# Fitting a helical minibinder to a four-helix bundle

The starting design is a 78-residue minibinder that lays two helices against its target, a four-helix bundle protein from Bacteroidota.

Starting binder: GRRRRSRRRRRRNERLEEEIAALYGQVLGEEFPAAVREFAQAQQDGDPEGAQEAFARIERLVERLKTLVELRQALARS

Target, possibly one domain of a larger protein: MYTYNFEKLEIWQLSKNLTVMIYNTTKDFPDSEKFGITNQLRRAAVSIPTNIAEGVNKTSEKERSRYLQIAYGSSMEVISLLLISNELNYIYSEDLEKCRIIINEISNKINAYNRKLNTHSKS

Predicted complex (target, then binder):
């Protein structure tokens, strides 16, 4: 049985878990948000593991970094929409904090990777 | 009389709901993601002024979304 390389990456596993949490959390959002915040949260959440997986398959480090930057932007979109959702009383602070911890870890790992690439390519 | 006033009020409310929905979709689906991408890019570039400007835009867009949600809810109750 084949296991794709991205499945072994901690950052991909974190982003997959976050995506599942977002789908579960948004089930309770009002129906008026079905094509609004619910849709945007789910789209942004799925974008994170998708772009991580796509980037790891690139042979060019510049292309890999580009996909990771997209994943980083999507992770910022997710936390921003969760903060809005909390202010609108769609999500409890406890659930928001669980997602924030995972998002912080994902974004920190992407930033550390991108800093290493910039330093390495210049040297 | 009353029927004509009721139909006129209903048509006005429908136009307002359509306008609110259009603005909500534009802010949430286009302006807000774009501002978040600008913030993310500024962070990647080590550009604190750009990050601050993008963050201020995000804050203004959040307030607009909250206002639009409140207006949408108010019209739904009327």
């Amino acid at each position: 049985m084949y296991t794709y390389n991205f499945e072994k990456l901690e950052i991909w596993q974190l982003s997959k878990n976050l995506t599942v949490m977002i789908y579960n959390t948004t089930k309770d959002f009002p129906d008026s948000e079905k094509f609004g915040i619910t849709n945007q949260l789910r789209r942004a959440a799925v974008s994170i593991p998708t772009n991580i997986a796509e980037g790891v398959n690139k042979t060019s480090e510049k292309e890999r970094s580009r996909y990771l930057q997209i994943a980083y932007g999507s992770s910022m979109e997710v936390i921003s929409l969760l903060l809005i959702s909390n202010e609108l009383n769609y999500i409890y602070s406890e659930d928001l904090e669980k997602c924030r911890i995972i998002i912080n870890e994902i974004s920190n790992k992407i930033n550390a990777y991108n800093r290493k690439l910039n330093t390495h390519s210049k040297s | 009389g009353r029927r004509r006033r009721s139909r006129r009020r209903r048509r006005r409310n429908e136009r307002l709901e359509e306008e609110i929905a259009a603005l909500y979709g534009q802010v949430l689906g286009e302006e807000f993601p774009a501002a978040v991408r600008e913030f993310a890019q500024a962070q990647q570039d080590g550009d604190p002024e750009g990050a601050q400007e993008a963050f201020a835009r995000i804050e203004r867009l959040v307030e607009r979304l909250k206002t639009l949600v409140e207006l949408r809810q108010a019209l739904a109750r009327s």

All structures and binding effects described here are computed, not measured.

Along the binder's first helix, Y24 hydrogen-bonds to target E33, L28 rests on target G36, I37 and Q40, and F32 covers target S80, L81 and I84. Farther along, V36 meets target M76 and E77, A40 faces target Y72, and Q44 hydrogen-bonds to target N111. The second helix brings V62 to target I84, K66 to target E87, V69 to target L88, and R72 to target S32 and E33. Edits always refer to the binder, and each variant is built on, and compared with, the best design so far.

## The face of the first helix

Is F32I/V36L/Q43W predicted to bind more tightly or more loosely than the starting design?

Result: Far more loosely. The edits replace the ring over target S80, L81 and I84, enlarge the valine beside target M76, and put a bulky indole where glutamine grazed target Y72. No reliable bound structure emerges, and the blame cannot be divided among them.

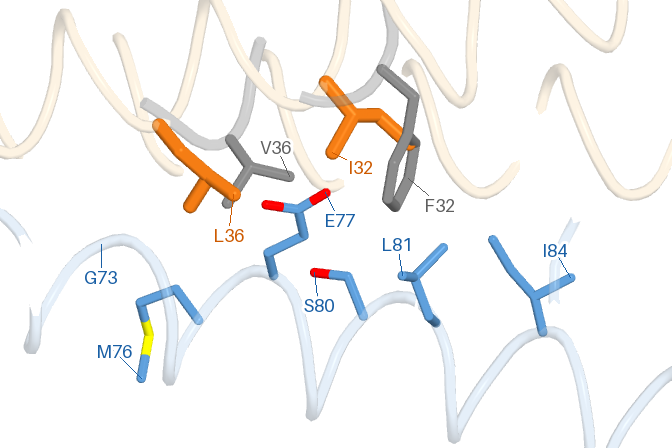
V36L and F32I near target M76, E77, L81 and I84, with old side chains gray, new ones orange and target residues blue. These views use one predicted model apiece and draw its polar contacts as dashes; the discussion ignores those that don't recur across predictions.

Should we expect F32L alone to improve, impair or maintain binding?

Result: It likely impairs binding. Phenylalanine spans target S80, L81 and I84, whereas leucine only brushes L81. Both are hydrophobic, so the patch seems to need the ring's reach and breadth as well.

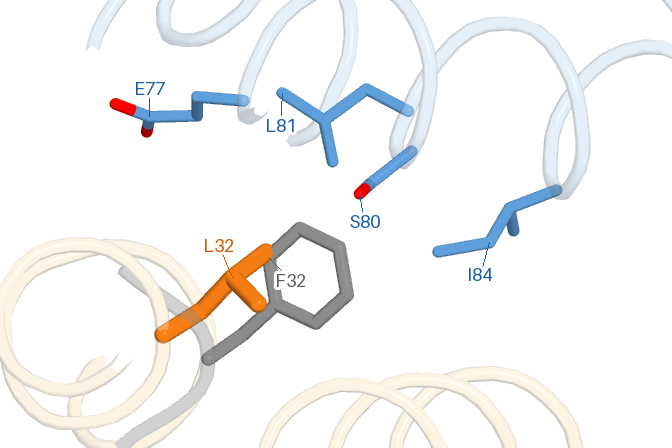
F32L beside target E77, S80, L81 and I84.

How does predicted affinity respond to Q44F?

Result: It rises. The hydrogen bond to target N111 goes, but the new ring lies against target Q69, Y72 and N114, and binder Q43 settles onto Y72 too. A broad buried surface is probably worth more here than a hydrogen bond that water could also supply. Q44F is carried forward.

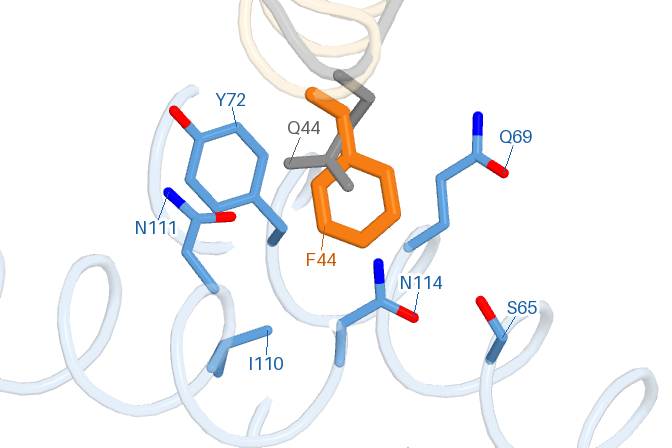
Q44F among target Q69, Y72, N111 and N114.

Does A40K/F44T help, hurt or make no difference in the prediction?

Result: It hurts badly, and the complex can no longer be modelled with confidence. Threonine removes the ring just gained, while lysine puts a long, charged chain where a methyl group met target Y72. Either could be responsible.

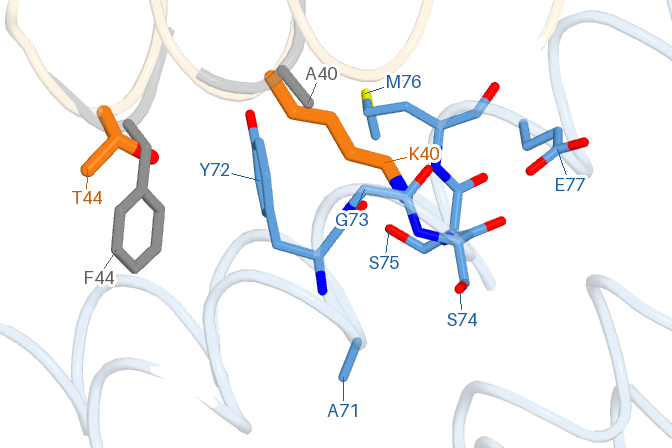
F44T and A40K laid onto the earlier design's pose, near target Y72, G73 and M76.

Would F32L/V36M/R72K give a tighter or a looser modelled complex?

Result: A much looser one. Leucine again only skims target L81, although methionine keeps target M76 and E77 and adds S80. On the second helix, lysine loses arginine's hydrogen bonds to target S32 and its salt bridge to target E33. Keeping the charge does not keep the guanidinium group's geometry, but that loss cannot be weighed separately here.

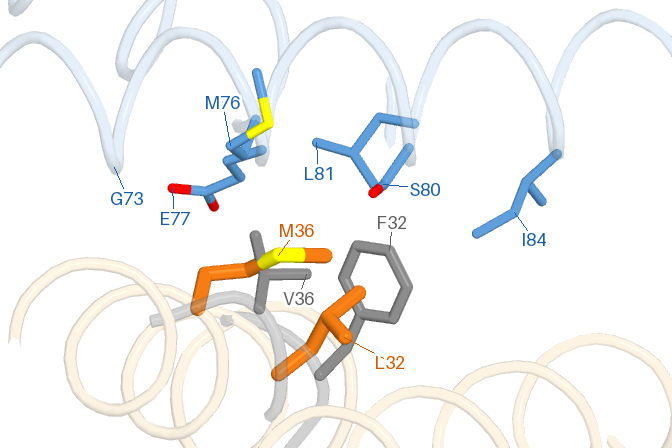
V36M and F32L facing target M76, E77, S80 and L81.

## Around target L81, I84 and L88

What is the likely effect of K66I on binding?

Result: It likely improves. Lysine on the second helix formed a salt bridge with target E87; isoleucine instead nestles against E87 and L88. Exposed salt bridges often contribute little because water competes for both charges, so covering the leucine may be the better trade. K66I is kept.

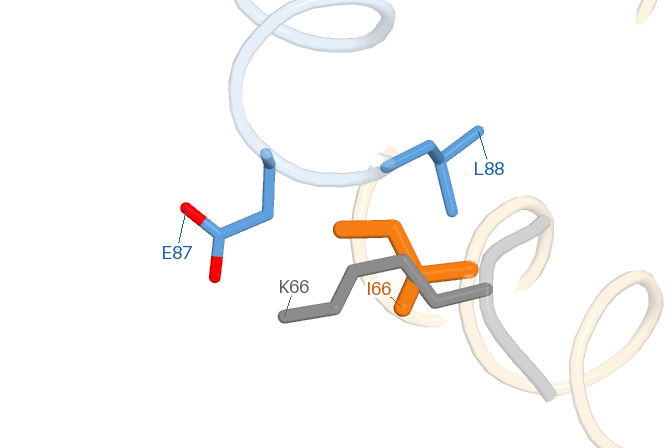
K66I next to target E87 and L88.

Which way does predicted affinity move with F32L/F44Q?

Result: It falls steeply, with no dependable placement of the binder. Both first-helix rings are removed, one from target S80, L81 and I84, the other from a site that now includes target L68, Q69, Y72, I110 and N114. This agrees with the earlier single edits, which favored phenylalanine at each position.

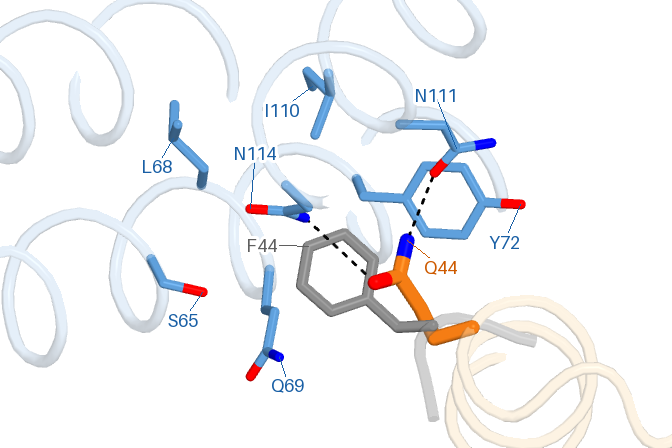
F44Q near target L68, Q69, Y72, I110 and N114.

How would you rate L28F for predicted binding: helpful, harmful or neutral?

Result: Very harmful. Leucine on the first helix fits against target G36, I37 and Q40, but phenylalanine yields no credible bound arrangement. Glycine lets a neighbor come close to the backbone, and a larger, rigid ring probably cannot fit that space.

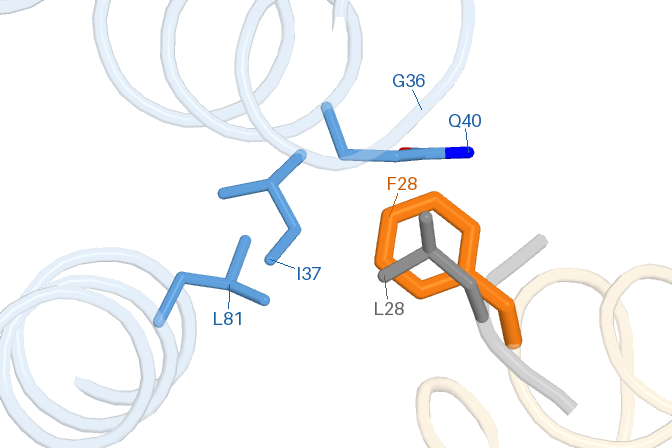
L28F beside target G36, I37, Q40 and L81.

Is F32Y/Q41N/L65D expected to be a tighter or a looser binder?

Result: Far looser, with its position on the target left uncertain. Tyrosine brings a hydroxyl to the patch around target L81, asparagine shortens the side chain touching target Q69, and aspartate puts a charge near target I84. Burying polar groups without partners is costly, which could explain the loss, though no edit is isolated.

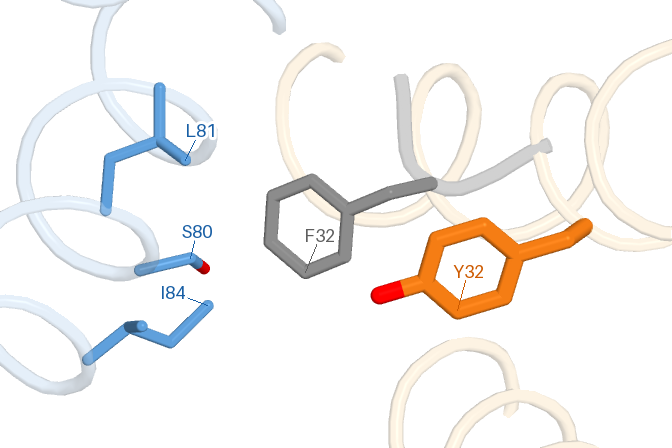
F32Y laid onto the earlier design's pose, by target S80, L81 and I84.

## Target Y72 and the neighboring surface

Is A40W likely to improve, impair or maintain binding?

Result: It likely impairs binding severely. Alanine touched target Y72, while tryptophan reaches Q69 and G73 as well. Yet binder F44 loses target L68, suggesting that the indole wedges the helices out of their fit. More contact at one residue need not make a better interface.

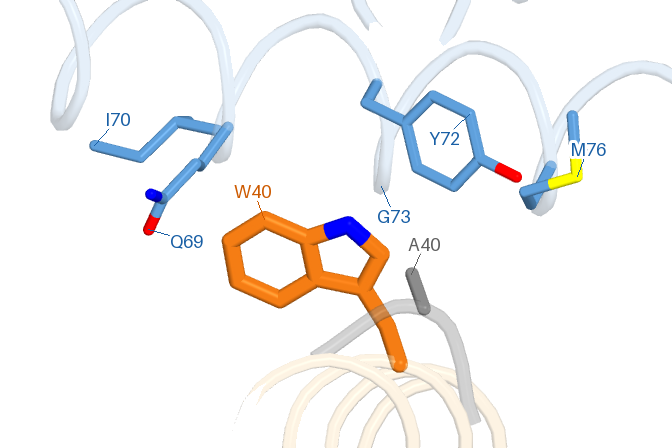
A40W against target Q69, Y72 and G73.

What happens to predicted affinity with the slimmer, more flexible A40M?

Result: It also falls sharply. With methionine replacing the alanine opposite target Y72, there is no trustworthy model of the complex. Taken with tryptophan, and consistent with the lysine variant, this suggests that position 40 has room for only a small side chain.

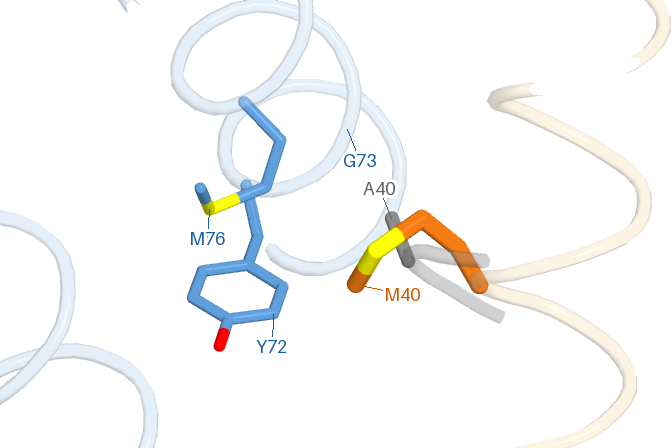
A40M near target Y72, G73 and M76.

Does the prediction count Q43V/L65I as a help, a harm or neither?

Result: A help. Valine keeps the contact with target Y72 using a compact nonpolar group, and isoleucine sits firmly on target I84, which leucine only grazed. Elsewhere, binder F32 trades target I84 for E77, binder V36 reaches target G73, and binder F39 meets target M76. The gain may reflect this wider resettling, and both edits go forward as a pair.

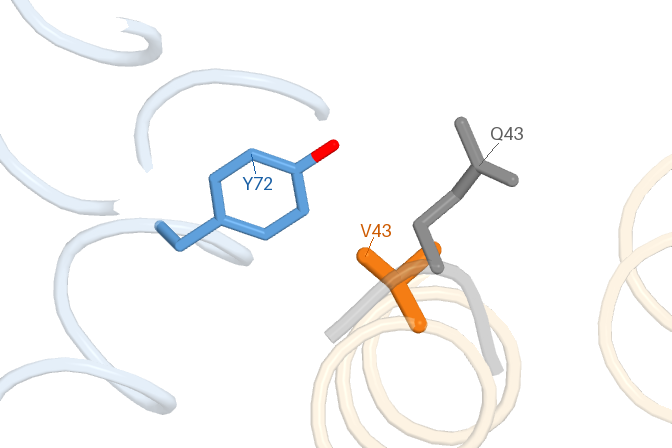
Q43V beside target Y72.

Does I65Q then tighten or loosen predicted binding?

Result: It loosens it. Glutamine still touches target I84, but offers a polar amide to a hydrocarbon surface, probably a poorer match. The first helix shifts too: binder Y24 moves from lying on target E33 toward target G36 and the backbone of I37, binder P33 loses target E77, and binder V36 loses target M76.

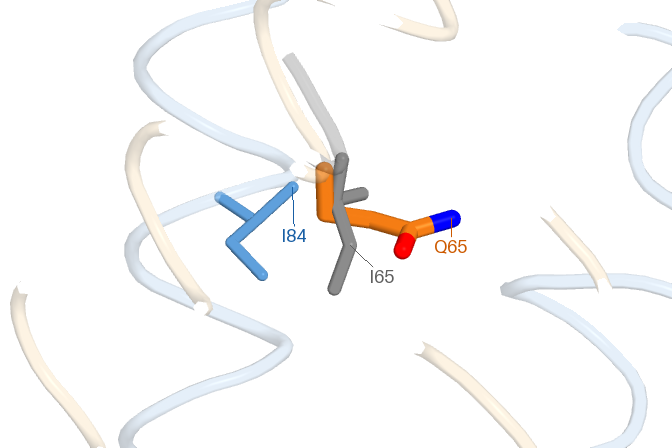
I65Q beside target I84.

Would you expect V36H/R37Q/V62S to improve, impair or maintain binding?

Result: It likely improves binding. Histidine gives up target G73, retains M76 and E77, and adds a hydrogen bond to S80. Glutamine, replacing an arginine with no stable partner, hydrogen-bonds to the backbone of target I70. Serine stays against target I84, while binder F32 regains I84 and binder A40 reaches target Q69.

Polar groups that find partners plausibly account for the gain, though no edit can claim it alone. All three are carried forward.

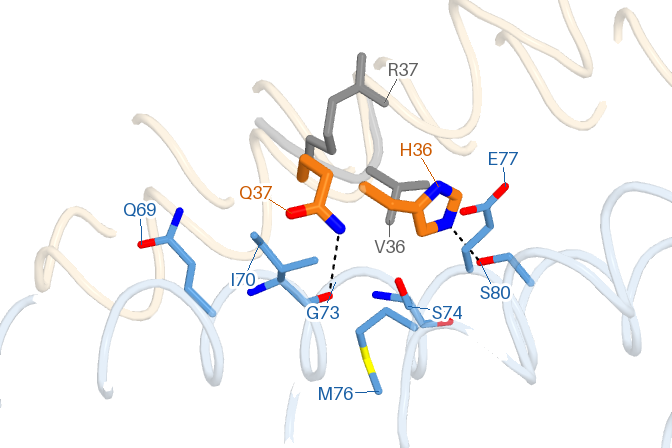
V36H and R37Q with target I70, M76, E77 and S80.

## The rim and outer surface

How does L71Q change predicted affinity?

Result: It holds about steady. Neither leucine nor glutamine at this second-helix position makes lasting contact with the target, so the change in polarity presumably goes unfelt at the interface. The edit is not kept.

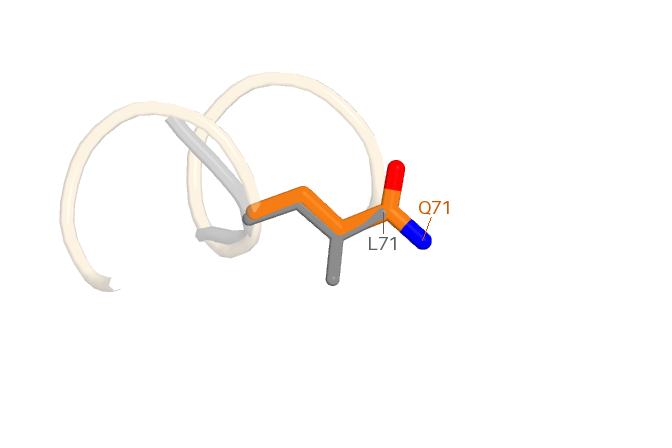
L71Q, with no target residue close enough to be drawn.

Is the charge reversal E30R predicted to help, hurt or be neutral?

Result: It is roughly neutral. This first-helix position engages the target with neither side chain, and a charge left in solvent probably matters little. E30 stays.

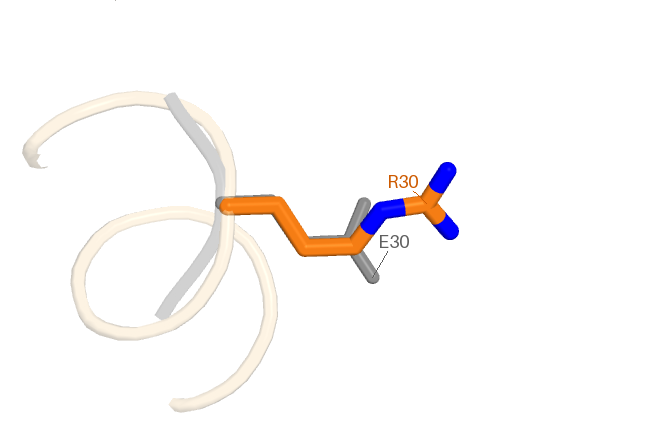
E30R, too far from the target for any of its residues to be drawn.

Does Q41R bind more tightly or more loosely in the model?

Result: Neither; affinity is about that of the best design so far. Arginine leans on target Q69 just as glutamine did, and its charge finds no salt bridge. Either long polar side chain seems to serve, and Q41 remains.

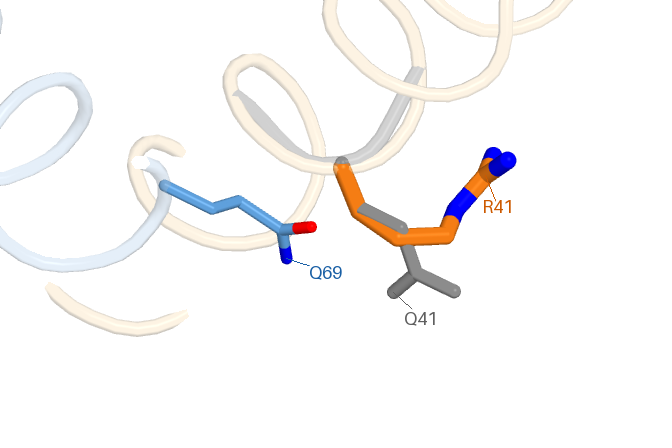
Q41R beside target Q69.

What would you estimate for Q41R/E70R/Q73N: improved, impaired or maintained binding?

Result: Binding is likely maintained. Binder R41 again touches target Q69, and position 73 stays clear of the target. Binder R70 forms a new salt bridge with target E87, yet the variant gains nothing overall and is set aside. As with K66I, pairing a charge with this glutamate appears to be worth little.

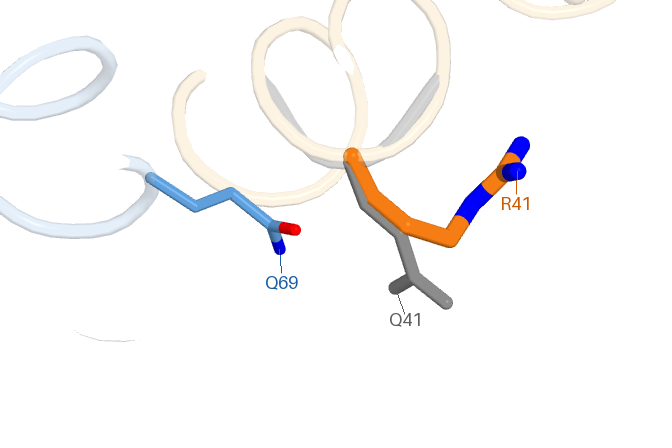
Q41R, from the combined variant, next to target Q69.

Where does S62E leave predicted affinity?

Result: About where it was. Glutamate touches target I84, as serine and valine did before it. The position may be exposed enough to keep a charge in water, and S62 is retained.

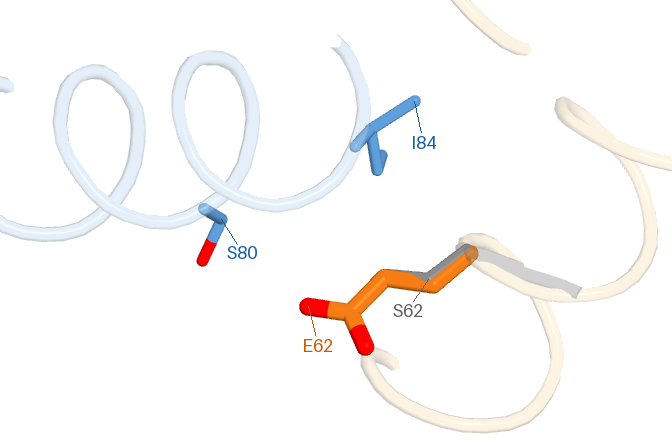
S62E near target S80 and I84.

## The assembled interface

The best design overall is the one reached with V36H/R37Q/V62S, which also carries Q44F, K66I and Q43V/L65I. It is predicted to bind far better than the starting design, with a confidently modelled interface.

Its sequence: GRRRRSRRRRRRNERLEEEIAALYGQVLGEEFPAAHQEFAQAVFDGDPEGAQEAFARIERLSERIITLVELRQALARS

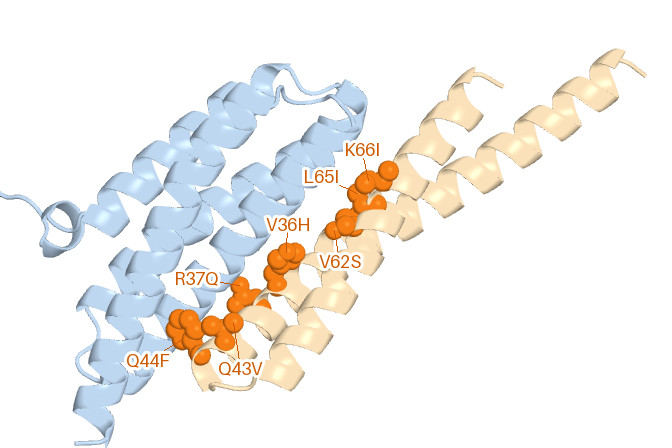
The whole final complex, with the target pale blue, the binder pale orange and side chains that differ from the start as orange spheres.

What does this target want from a binder? The predictions favor phenylalanine at two positions: 32, over target S80, L81 and I84, and 44, against target L68, Q69, Y72 and N114. They favor leucine at 28, little bulk at 40, and isoleucine at 65 and 66 to cover target I84 and L88. Valine at 43 suits target Y72, although it was tested only alongside another edit.

Polar side chains appear most useful where they have a definite partner: binder H36 with target S80, binder Q37 with the backbone of target I70, and binder Y24 and R72 at the site formed by target S32 and E33. Their individual contributions remain untested. Positions 30, 41, 62 and 71 tolerate the single edits tried in the best design.

The predictions argue against removing the rings at 32 and 44, enlarging 28 or 40, making 65 polar, or relying on a salt bridge to target E87 for added affinity.